# Substitutions in a minibinder against a minimal PKS acyl carrier protein

The target was the minimal PKS acyl carrier protein from Frankiaceae.

Target sequence: MSTQWTADELLGFLEEQAGLPPEDRPANLDVTFTDIGLDSLAYLQLQAEVQERFGVDLPNEAPEGFTLADIMATVNNALLEPELA

Starting binder sequence: MSARAREERDRRIFGMAMRSLRRVKRRFRRLGDPARADEVAERQIAVLVRQGLADPEMVRELRRRFAAL

A model of the two together, with the target as the first chain:
């Protein structure tokens, strides 16, 4: 699979399903859920979506300072190197 | 898990869920889009069910409380 999960897809999910108003869309991905006004239930929504779509397990609780960029990297790294036996 | 521990867990889950639902309702009401708040609220309740965190009684109470906000 050569297609990576994109920032637009992540932000689109947050806007469409997890309660991020379009006017609060961040200018870059170096922000946490708290920075954009989303809480642990929104994180749970994303965690479940990522598991269903990609089979990737995000941490049960977002680590302190865990940004949208970190989430993107976690998912895309798992998609690029599925070498686990 | 003891009955007391289960009750404490349920109270924490319910409290967390209501804080999120209230935030969603306030945010989208300010933006003039209350139907959007309803949609997001139902998705948030649904994820609690999918993850085994909310039973039917909790779902009914969350919906009731959300409607009254």

All structures were predicted, and each outcome came from comparing computed interfaces rather than from measurement.

## 1. V40→I/R43→T

In the starting design, the first reference, V40 and R43 of helix 2 contacted target G19 and Q17, respectively. The modelled interaction became stronger, and this mutant became the reference. I40 reached both target residues, while T43 hydrogen-bonded to target Q45 and the Q17 backbone. Fuller packing may have helped, although the substitutions were not separated here.

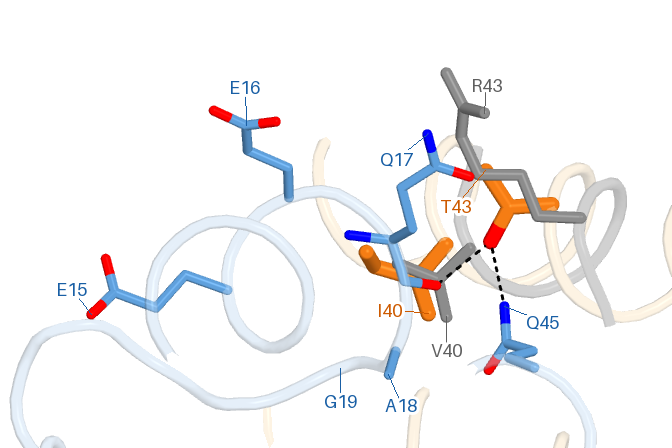
V40→I/R43→T near target Q17, G19 and Q45, with old side chains gray, new ones orange and target residues blue. Each close-up shows one of several predicted models, with close polar atoms joined by dashes; the description keeps to bonds found in a majority of the models.

## 2. S20→R/R23→N

On binder helix 1, S20 hydrogen-bonded to target D39 and touched L41, while R23 formed a salt bridge with D39. The pair of substitutions made the modelled interaction much weaker. In a different pose, R20 took over the salt bridge and N23 had no stable contact, suggesting that arginine did not fit the space serine had occupied.

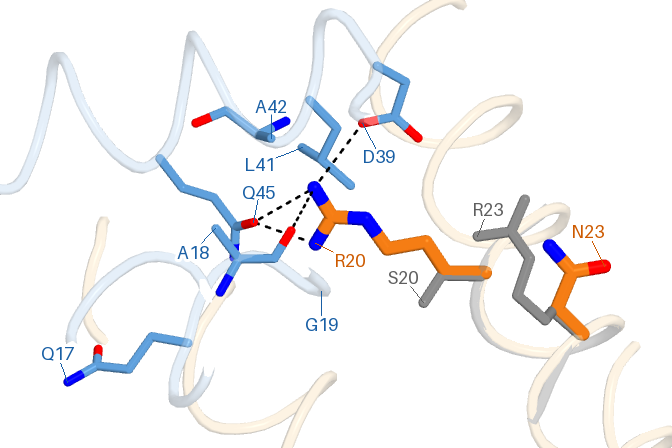
S20→R/R23→N near target A18, D39 and L41, with the old binder superimposed on the new pose.

## 3. I40→Y/V47→N

Binder I40 lay against target Q17 and G19, and V47, also on helix 2, against Q45. A much weaker modelled interaction followed. Y40 retained only G19, N47 hydrogen-bonded to Q17, and the pose shifted, costing binder R27 its salbridge-forming contact with target D24. Either added bulk or lost hydrophobicity could have been responsible.

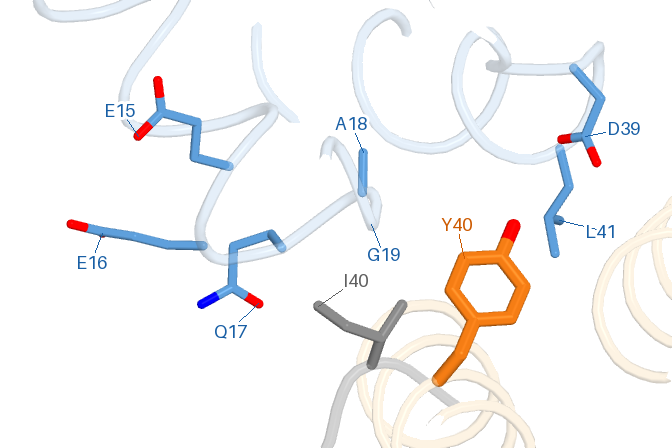
I40→Y beside target Q17, A18 and G19.

## 4. R23→H/Q44→E

Binder R23 paired with target D39, while Q44 on helix 2 touched target L41 and hydrogen-bonded to Q45. The modelled interaction was far weaker, and the mutant could not be placed reliably. Removing a positive charge and adding a negative one plausibly disfavored this acidic surface.

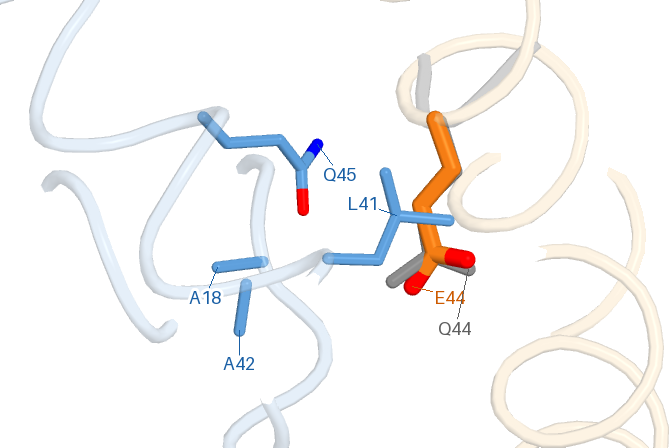
Q44→E near target L41 and Q45, with the mutant superimposed on the reference pose.

## 5. F28→W

F28 on binder helix 1 rested against target loop residues G19 and P21. Tryptophan weakened the modelled interaction. It kept both contacts and added a hydrogen bond to the G19 backbone, so the contacts alone did not explain the loss.

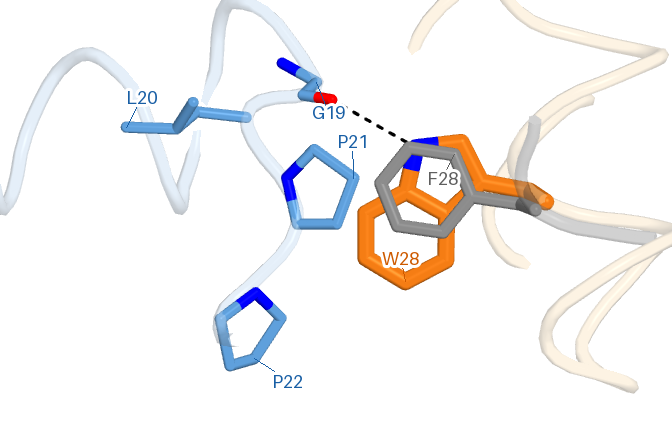
F28→W against the target loop from G19 to P22.

## 6. R27→G/R50→T

R27 on binder helix 1 touched target P21, paired with D24 and hydrogen-bonded to the I36 and G37 backbones; R50 on helix 2 paired with target E52. Without these arginines, the modelled interaction became much weaker. No reliable pose emerged, possibly because salt bridges were removed and glycine destabilized the helix.

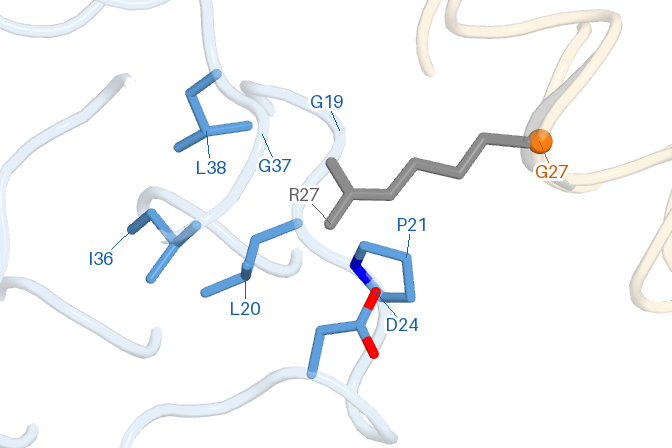
R27→G near target D24, I36 and G37, with the mutant superimposed on the reference pose.

## 7. V47→F

Binder V47 touched only target Q45. This substitution strengthened the modelled interaction and was carried forward. F47 spread across target L41, L44, Q45 and A48. Covering this largely nonpolar helical patch apparently outweighed the loss of hydrogen bonds from binder T43.

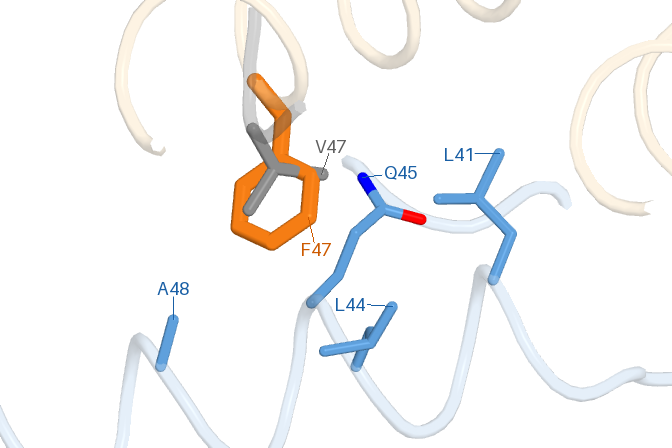
V47→F among target L41, L44, Q45 and A48.

## 8. L48→A

On binder helix 2, L48 leaned against target L41. The modelled interaction was weaker with alanine. A48 made no lasting contact, probably because a methyl group was too short to help bury the target leucine.

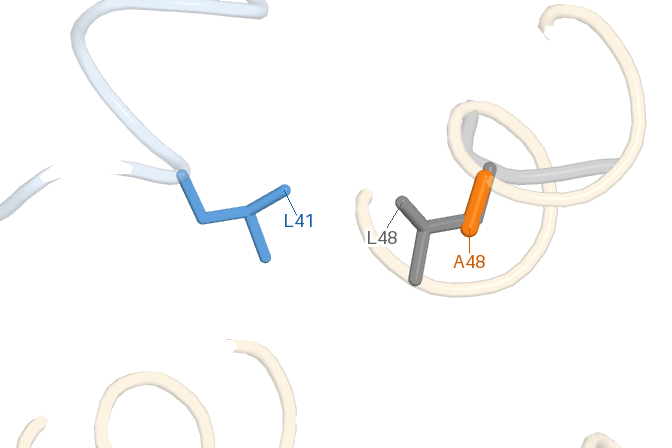
L48→A beside target L41.

## 9. T43→R

Binder T43, which now only packed against target Q17, was returned to arginine. The modelled interaction was essentially unchanged, and the reference kept threonine. R43 touched Q17 and hydrogen-bonded to the target E16 backbone. This tolerance pointed to I40 as the likelier source of the gain in mutant 1, although F47 had since altered the surroundings.

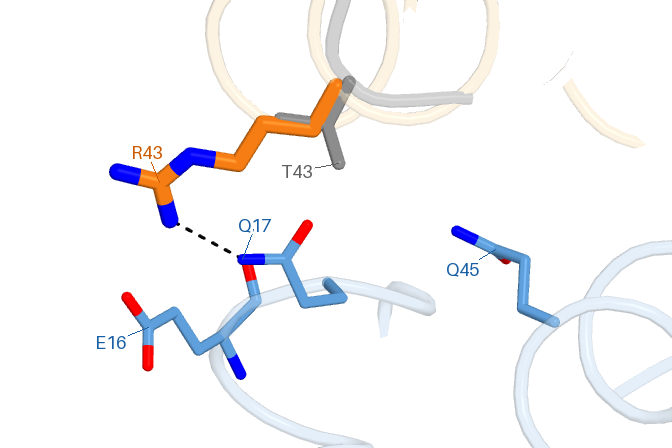
T43→R near target E16, Q17 and Q45.

## 10. R36→M/F47→Y

R36 on binder helix 2 hydrogen-bonded to the target E15 backbone, and F47 covered the patch around target L44. Together the substitutions greatly weakened the modelled interaction, leaving the pose uncertain. The cause may have been the lost charge and hydrogen bond, a hydroxyl in a nonpolar site, or both.

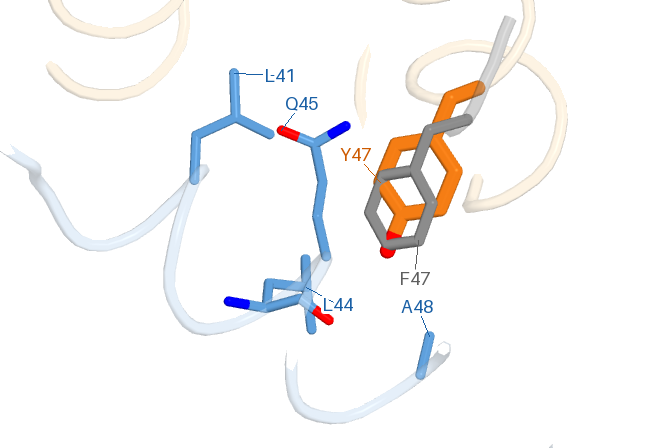
F47→Y with target L41, L44, Q45 and A48.

## 11. S20→E/R36→H

Binder S20 sat against target L41, while R36 bonded to the target E15 backbone. This mutant had a far weaker modelled interaction. E20 lay close to target D39, H36 only grazed the target, and binder R27 lost its backbone hydrogen bonds. Repulsion between the carboxylates probably contributed.

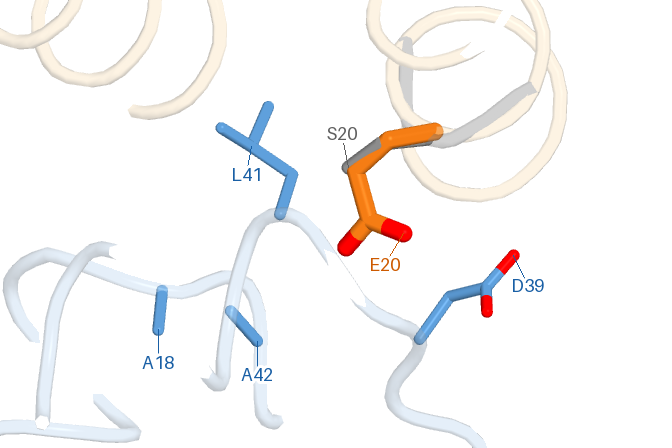
S20→E near target D39 and L41.

## 12. R23→K

Binder R23 formed a salt bridge with target D39 and a hydrogen bond to the G37 backbone. Lysine left the modelled interaction about the same and was not adopted. K23 kept only the hydrogen bond, suggesting that a nearby positive charge could suffice without a direct salt bridge.

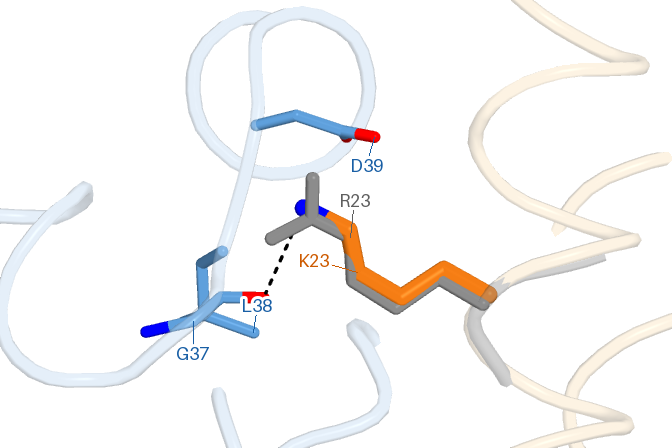
R23→K beside target G37, L38 and D39.

## 13. R36→D/I40→V

In the reference, R36 bonded to the target E15 backbone and I40 touched target Q17 and G19. The modelled interaction weakened sharply. D36 found no stable partner, V40 lost Q17, and binder D33 came near target E23. Charge repulsion and reduced packing were both plausible causes.

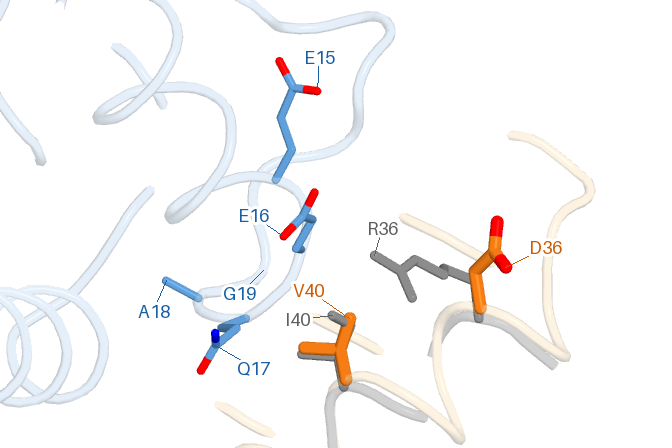
R36→D/I40→V along target residues E15 to G19.

## 14. L31→A/Q44→K

L31 on binder helix 1 contacted target P21 and E23, while Q44 met target L41 and Q45. The modelled interaction grew stronger, and both substitutions entered the reference. K44 kept glutamine's partners and added packing and a backbone hydrogen bond at target A18. A31 retained only E23, binder F28 gained target L20, and I40 lost Q17. Lysine's reach and charge may have suited the site, but neither substitution was tested alone.

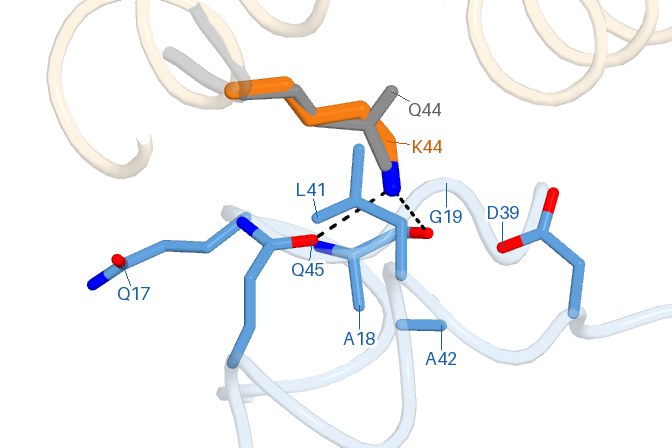
Q44→K among target A18, L41 and Q45.

## 15. R27→Y

Binder R27 linked target P21, D24, I36 and G37. With tyrosine there, the modelled interaction was much weaker. Y27 kept P21 and hydrogen-bonded to target E23, but the salt bridge and backbone bonds disappeared, as did the loop contacts of binder F28. Arginine's charge and multiple donors thus appeared to anchor this region.

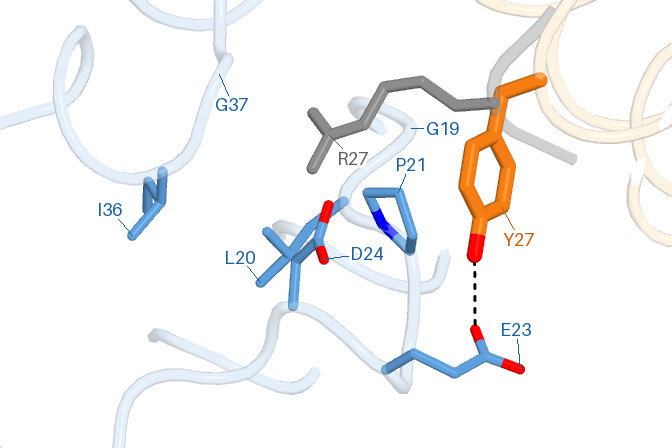
R27→Y near target P21, E23, D24 and G37.

## 16. F28→W/I40→Y

Binder F28 covered target G19, L20 and P21, and I40 touched G19. Enlarging both made the modelled interaction far weaker. W28 moved toward target P22 and Y40 gained contacts around E15 to A18, while binder R23 and R27 lost their backbone hydrogen bonds. The larger rings may have displaced helix 1.

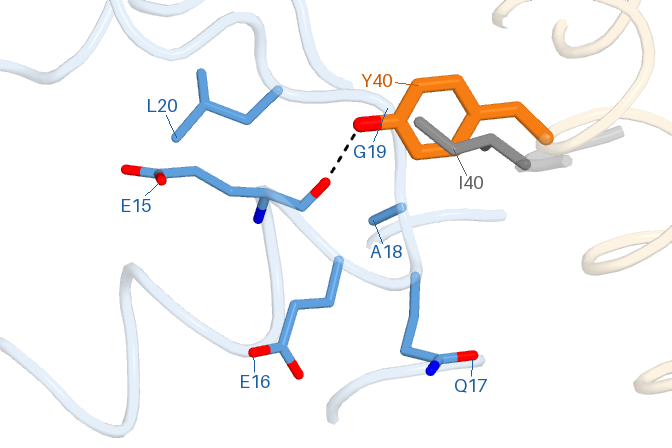
I40→Y along target residues E15 to L20.

## 17. A17→L/R23→L

A17 on binder helix 1 only brushed target L41, whereas R23 engaged target G37 and D39. The result was a weaker modelled interaction. Both leucines made only marginal contact, and binder M16 lost target L44. Removal of arginine's charge and hydrogen bond seemed the likelier cause, though it was not isolated.

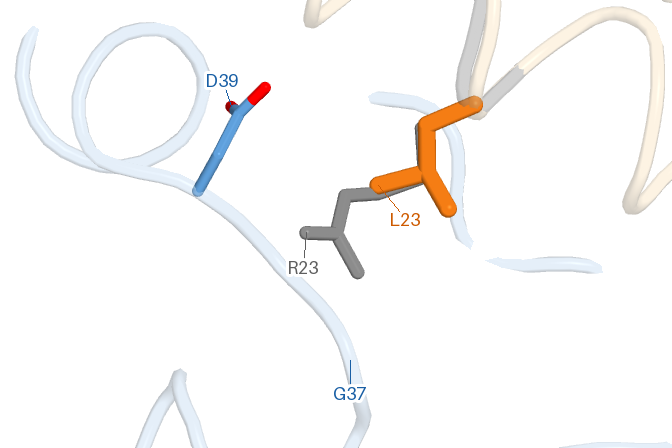
R23→L beside target G37 and D39.

## The best design and the target's preferences

Mutant 14 ranked best overall. It carried L31→A/V40→I/R43→T/Q44→K/V47→F, with a confidently predicted interface and a much stronger modelled interaction than the starting design.

Final binder sequence: MSARAREERDRRIFGMAMRSLRRVKRRFRRAGDPARADEIAETKIAFLVRQGLADPEMVRELRRRFAAL

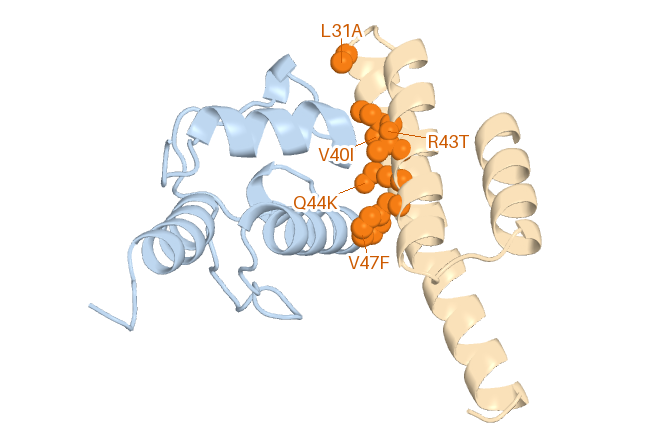
The final complex, with the target pale blue, the binder pale orange and side chains that differ from the start as orange spheres.

On binder helix 1, the predictions favored arginine at 27 for target D24 and the I36 and G37 backbones, and arginine or lysine at 23 near target D39. Phenylalanine was preferred to tryptophan at 28, against the target's G19 to P21 loop. A small serine appeared suitable at 20, although alternatives were tried only in double mutants.

On binder helix 2, they favored phenylalanine at 47 and leucine at 48 over the nonpolar patch around target L41. Paired substitutions also supported arginine at 36 and lysine at 44 as hydrogen-bond donors and isoleucine at 40 for packing, while position 43 accepted threonine or arginine. The predictions disfavored removing R27 or shortening L48 and, with less certain attribution, tyrosine at 40, polar groups at 47 and acidic residues at 20, 36 or 44.